Substitutions in a minibinder against Barrier-to-autointegration factor

The target was Barrier-to-autointegration factor.

Target sequence: MTTSQKHRDFVAEPMGEKPVGSLVGIGEVLGKKLEERGFDNAYVVLGQFLVLKKDEDLFREWLKDTCGANAKQSRDCFGCLREWCDAFL

Starting binder sequence: SRRRVRAARGEVRTIELVIAQFPRLIEFELRESREELERALRESSERAGRVGERLKKRLREFLEPVREVRAELERKLVAARARFAAEEAAAQ

Backbone model:
């Protein structure tokens, strides 16, 4: 039980203009689907996360509906955004 | 240090970028709602009526937190800019 290197890398610095694929759990397939919907950078997904009031259930359901994320992918993405916000917001 | 300046600048930039994306997030929500209503209209006027009422409620519930989060981020932006200025001064 440890966080991945991708997770540690993501939360180690401000996300800036990093691509959506920088989010933990978001690989090439999910990233492409998000990009097609206008979510091309991590900060756009962060915006949605904030609008959903950082609610885990709402955010993970939205991610599943939007790009087809499975339970692990949506949990990982939620977790890295939550931790990033704790560190930088 | 240079590390702290870089981190502070990144925080400011990220907040600025998120605030700038709210129009896109709103447009995405509106497009999804319009498409759903158009599908319902093709099926029947009764279904379209029910869907329309649900979508109005959903849009209101989406726009309220957008306004709240934008206001909070603008306050955080002021603080972040102050931290960045302080870190720049300390690094000189």
């Amino acid at each position: 039980m440890t966080t991945s290197q991708k997770h540690r890398d993501f939360v180690a610095e401000p996300m800036g203009e990093k691509p959506v694929g920088s989010l933990v759990g978001i690989g090439e397939v999910l990233g492409k689907k998000l990009e097609e919907r206008g979510f091309d950078n991590a900060y756009v997904v962060l915006g949605q996360f904030l609008v959903l009031k950082k609610d885990e259930d709402l955010f993970r359901e939205w991610l599943k509906d939007t790009c087809g994320a499975n339970a692990k992918q949506s949990r990982d993405c939620f977790g890295c955004l939550r931790e990033w916000c704790d560190a930088f917001l | 240090s240079r590390r702290r300046v870089r981190a502070a600048r990144g925080e400011v930039r990220t907040i600025e970028l998120v605030i700038a994306q709210f129009p896109r997030l709103i447009e995405f929500e509106l497009r999804e709602s319009r498409e759903e209503l158009e599908r319902a209209l093709r099926e029947s006027s009764e279904r379209a009526g029910r869907v329309g009422e649900r979508l109005k409620k959903r849009l209101r519930e989406f726009l309220e937190p957008v306004r709240e989060v934008r206001a909070e981020l603008e306050r955080k932006l002021v603080a972040a800019r102050a931290r960045f200025a302080a870190e720049e001064a300390a690094a000189q």

All structures and binding effects described here were predicted by computation, and none was measured in an experiment.

The first design changed leucine 73 to tyrosine in the binder's second helix, and computed binding fell sharply. Leu73 had rested against the target's Leu50, whereas the tyrosine variant could not be placed reliably on the target. The larger, more rigid side chain may not have fitted there.

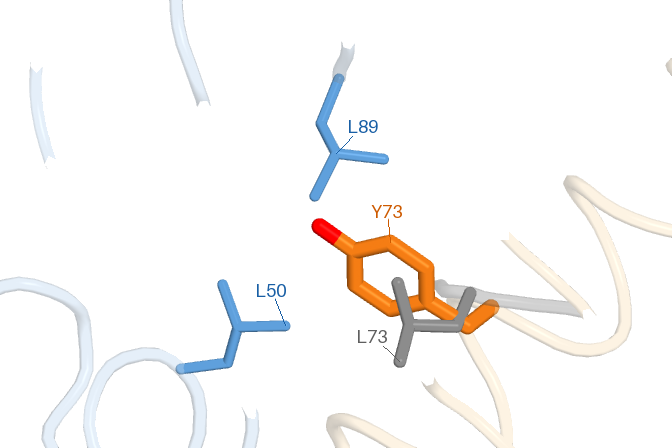
Leucine 73 to tyrosine, with the old side chain in gray, the new one in orange and the target's Leu50 and Leu89 in blue. The close-ups each come from a single predicted structure, whose polar contacts are dashed; the description keeps to bonds found in a majority of the models.

Changing valine 18 to tryptophan, in the first helix, put the design far behind the start in the prediction. Val18 had touched the target's Leu46, and with tryptophan no dependable bound arrangement emerged. A site suited to a small branched side chain probably lacked room for an indole ring.

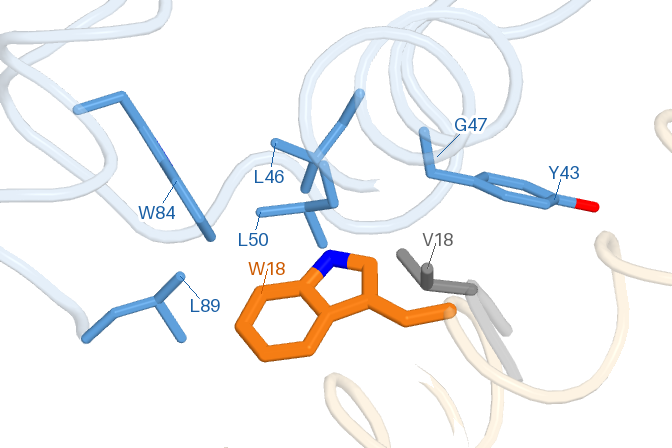
Valine 18 to tryptophan, among target residues including Tyr43, Leu46 and Trp84.

The substitution of leucine 17 to glycine greatly reduced predicted binding. Leu17 had lain against the target's Glu17 and Tyr43, and without it the binder's placement became uncertain. Glycine offers no side chain for packing and tends to loosen helices, so either effect could have contributed.

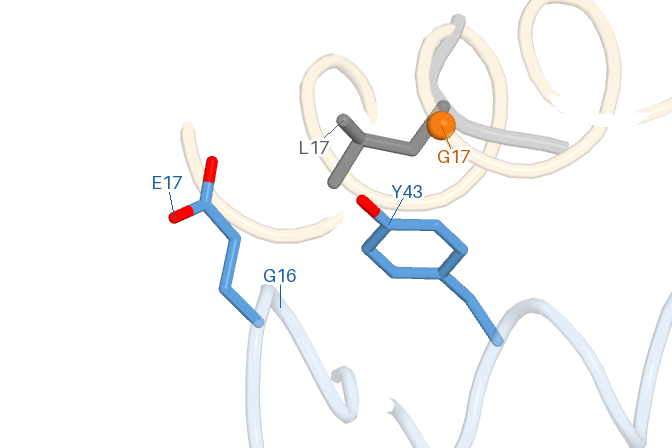
Leucine 17 to glycine, beside the target's Gly16, Glu17 and Tyr43.

At the same position, leucine 17 to methionine was expected to give a weaker binder than the start. Methionine still met the target's Tyr43 but touched Gly16 instead of Glu17. The binder's Thr14 also lost its contact with target Met15 and its hydrogen bond to the Gly16 backbone. Together, the two variants suggested that leucine's branched shape helped seat the helix against this target loop.

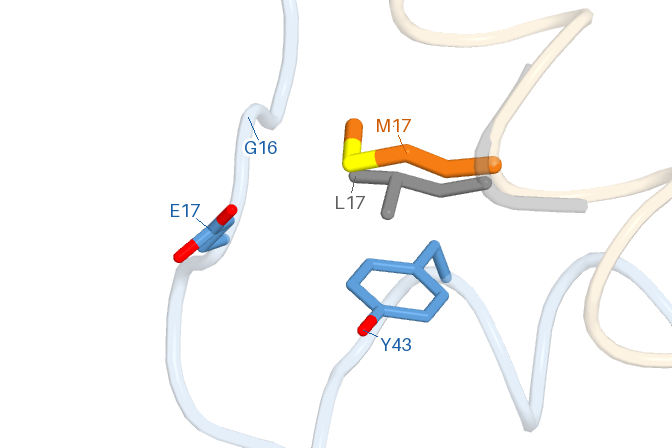
Leucine 17 to methionine, beside the target's Gly16, Glu17 and Tyr43.

With glutamate 11 to leucine, in the first helix, computed binding rose sharply. Glu11 had only grazed the target's Pro14 and Phe88, while leucine settled against Pro14 and Trp84. Elsewhere, the binder's Pro65 gained contact with target Lys53. The likely benefit was that a hydrocarbon side chain could cover nonpolar rings that offered little to a carboxylate. This design became the current lead.

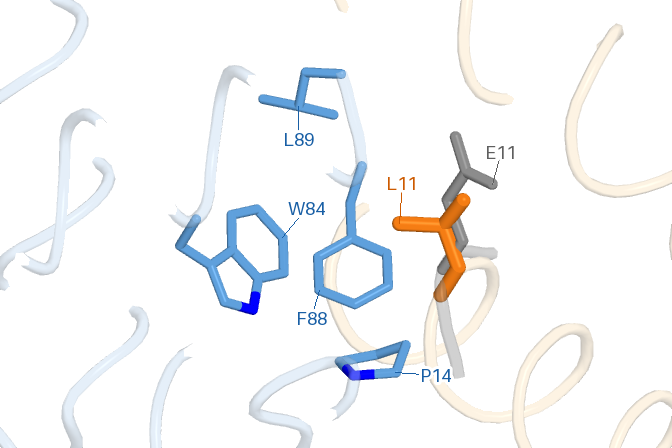
Glutamate 11 to leucine, near the target's Pro14, Trp84, Phe88 and Leu89.

Added to that lead, alanine 7 to isoleucine left predicted binding essentially unchanged. Isoleucine made fuller contact with the target's Pro14, which alanine had scarcely reached, and the binder's Arg6 formed a salt bridge with target Glu13. These contacts may have been too peripheral to matter, and Ala7 was retained.

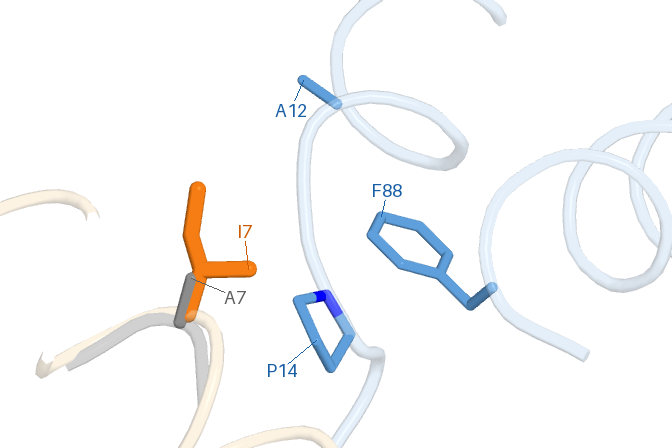
Alanine 7 to isoleucine, near the target's Ala12, Pro14 and Phe88.

Farther along the first helix, glutamate 32 to methionine came out level with the current lead in the prediction. Neither side chain held a persistent contact with the target, so the added nonpolar surface apparently found no partner. The substitution was not kept.

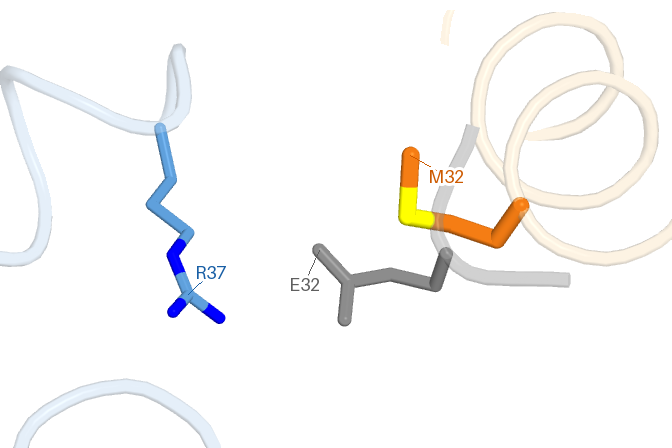
Glutamate 32 to methionine, with the target's Arg37.

Changing glutamate 32 to glutamine was predicted to be harmless but brought no gain. The neutral amide also lacked a lasting target contact. Both variants suggested that charge here mattered little in this lead, and glutamate stayed.

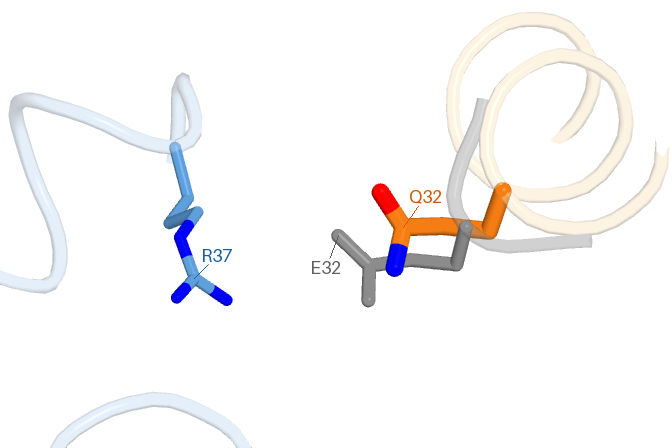
Glutamate 32 to glutamine, with the target's Arg37.

The design carrying arginine 13 to methionine was expected to bind about as well as the current lead. A salt bridge to the target's Glu17 gave way to packing against its Gly16, and the binder's Leu17 lost contact with Glu17. The new packing may have offset these losses, or the bridge may have been worth little. Arg13 remained.

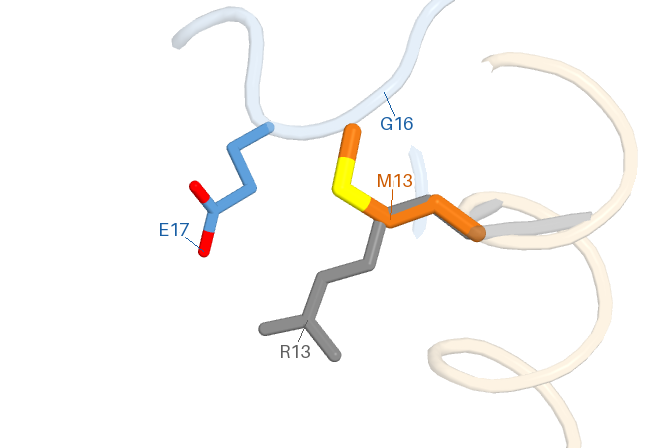
Arginine 13 to methionine, beside the target's Gly16 and Glu17.

With alanine 7 to leucine, computed binding hardly moved. Leucine leaned on the target's Glu13, whereas alanine had only brushed Pro14. Two larger side chains had now reached the target from this position without evident benefit, and neither was carried forward.

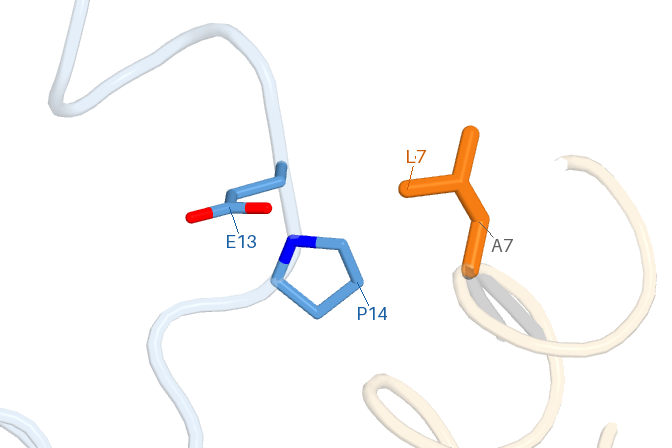
Alanine 7 to leucine, near the target's Glu13 and Pro14.

The substitution of glutamine 21 to alanine, in the first helix, came out ahead in the prediction. Gln21 had contacted Tyr43 and Val44 on a target helix. Alanine kept only the Tyr43 contact, but the binder's Arg24 gained a hydrogen bond to that tyrosine. The smaller residue may have made room for this bond or avoided the cost of burying a polar amide. Ala21 joined Leu11 in the current lead.

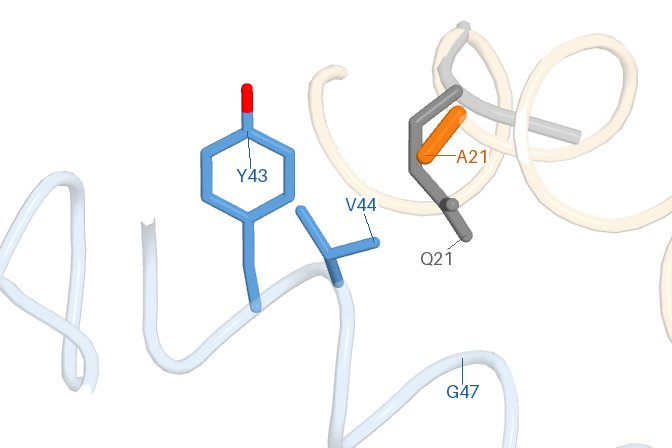
Glutamine 21 to alanine, with the target's Tyr43, Val44 and Gly47.

In the second helix, proline 65 to serine improved predicted binding. Proline had touched the target's Val51 and Lys53. Serine gave up Lys53, stayed against Val51 and added a hydrogen bond to that valine's backbone. The new bond was one plausible cause, and relief of the strain that proline imposes on a helix was another. Ser65 was carried forward in the current lead.

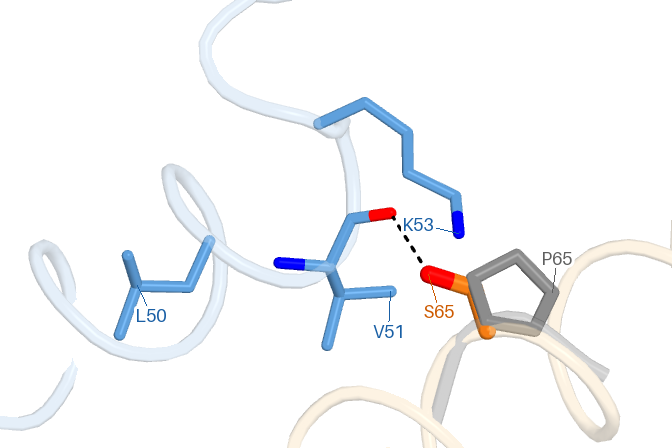
Proline 65 to serine, with the target's Leu50, Val51 and Lys53.

Changing glycine 10 to glutamate made no appreciable difference to computed binding. Glutamate lay against the target's Pro14, which glycine had hardly touched. A charged side chain probably gained little from meeting that nonpolar ring, and the substitution was dropped.

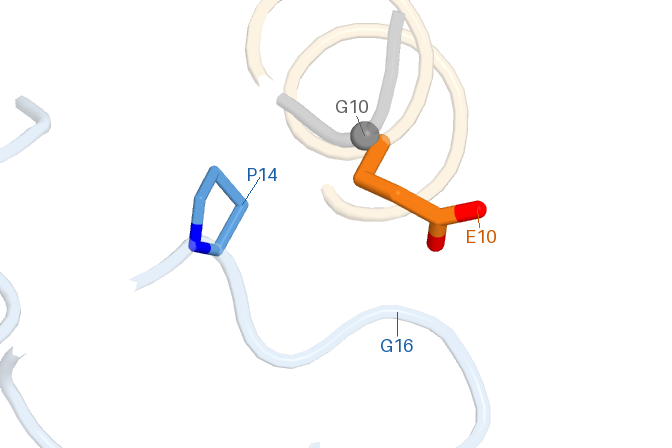
Glycine 10 to glutamate, near the target's Pro14 and Gly16.

The design with valine 69 to isoleucine roughly matched the current lead in the prediction. Isoleucine preserved valine's contact with the target's Leu50 and also reached Lys53, while the binder's Leu11 lost its contact with target Trp84. Gain and loss may have cancelled, and Val69 stayed.

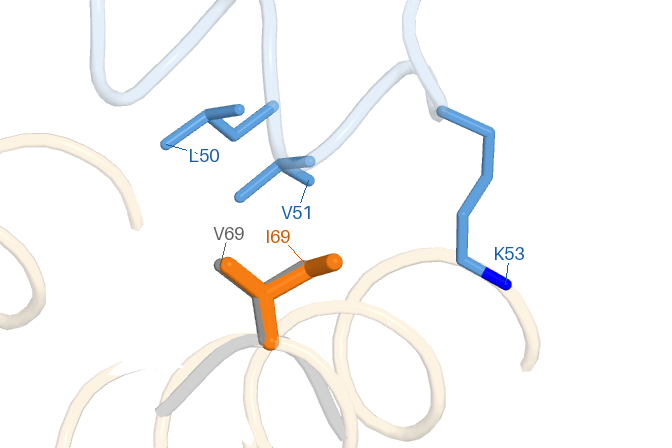
Valine 69 to isoleucine, with the target's Leu50, Val51 and Lys53.

The substitution of arginine 13 to histidine was predicted to be neutral and was not kept. A hydrogen bond replaced the salt bridge to the target's Glu17, and the binder's Leu17 again lost contact with that glutamate. Taken with the methionine result, this implied that the salt bridge was dispensable.

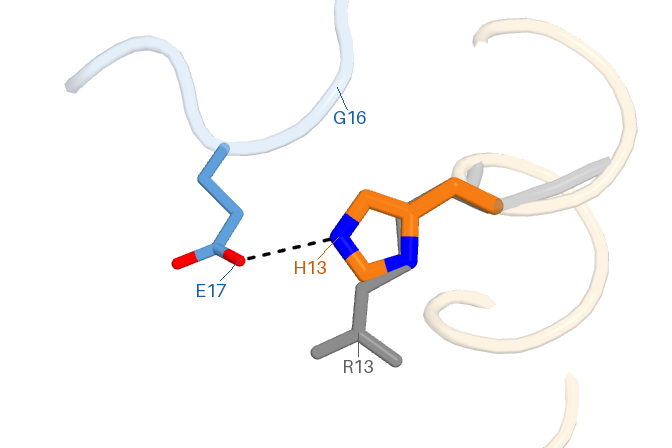
Arginine 13 to histidine, beside the target's Gly16 and Glu17.

Changing phenylalanine 62 to tyrosine, in the second helix, left predicted binding about the same. The ring remained against the target's Val51, and tyrosine added both packing and a hydrogen bond with target Gln48. That bond may only have repaid the cost of taking polar groups out of water. Phe62 was retained.

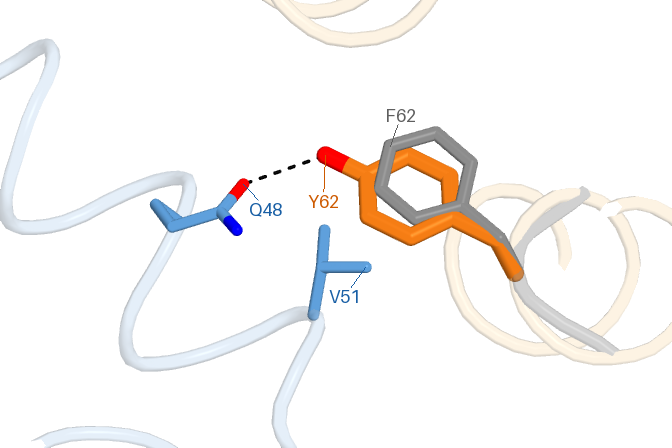
Phenylalanine 62 to tyrosine, with the target's Gln48 and Val51.

The best design overall combined glutamate 11 to leucine, glutamine 21 to alanine and proline 65 to serine. It was expected to be a much stronger binder than the start, and its interface was modelled with confidence.

Final binder sequence: SRRRVRAARGLVRTIELVIAAFPRLIEFELRESREELERALRESSERAGRVGERLKKRLREFLESVREVRAELERKLVAARARFAAEEAAAQ

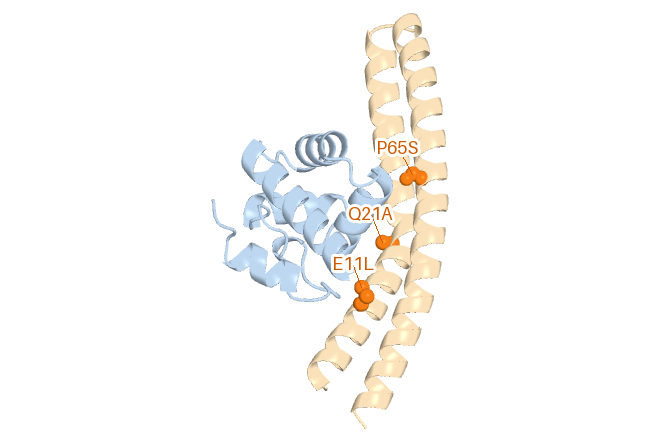
The final complex, with the target in pale blue, the binder in pale orange and the side chains that differ from the start as orange spheres.

Against this target, the predictions favored closely fitted nonpolar side chains on two binder helices. On the first, these were leucine at 11 against the target's Pro14 and Trp84, leucine at 17 and a small alanine at 21 against Tyr43, and a compact valine at 18 against Tyr43 and Leu46. On the second, aliphatic residues at 69 and 73 met target Leu50, and an aromatic ring at 62 met Val51. The binder's Ile15, Phe22, Leu25, Phe28 and Val66 extended this surface but were never varied.

The favored design also made polar contacts to the target's backbone from binder Thr14, Arg24, Ser65 and Lys76, with Arg24 further engaging target Asp40 and Tyr43. Of these binder positions only 65 was tested, and there serine was preferred to proline. The substitutions tried at 7, 10, 13, 32, 62 and 69 offered no predicted advantage, even when they added contacts. The choices to avoid, according to the predictions, were bulky aromatic residues at 18 and 73, glycine or methionine at 17, and glutamate at 11, where the target presented nonpolar rings.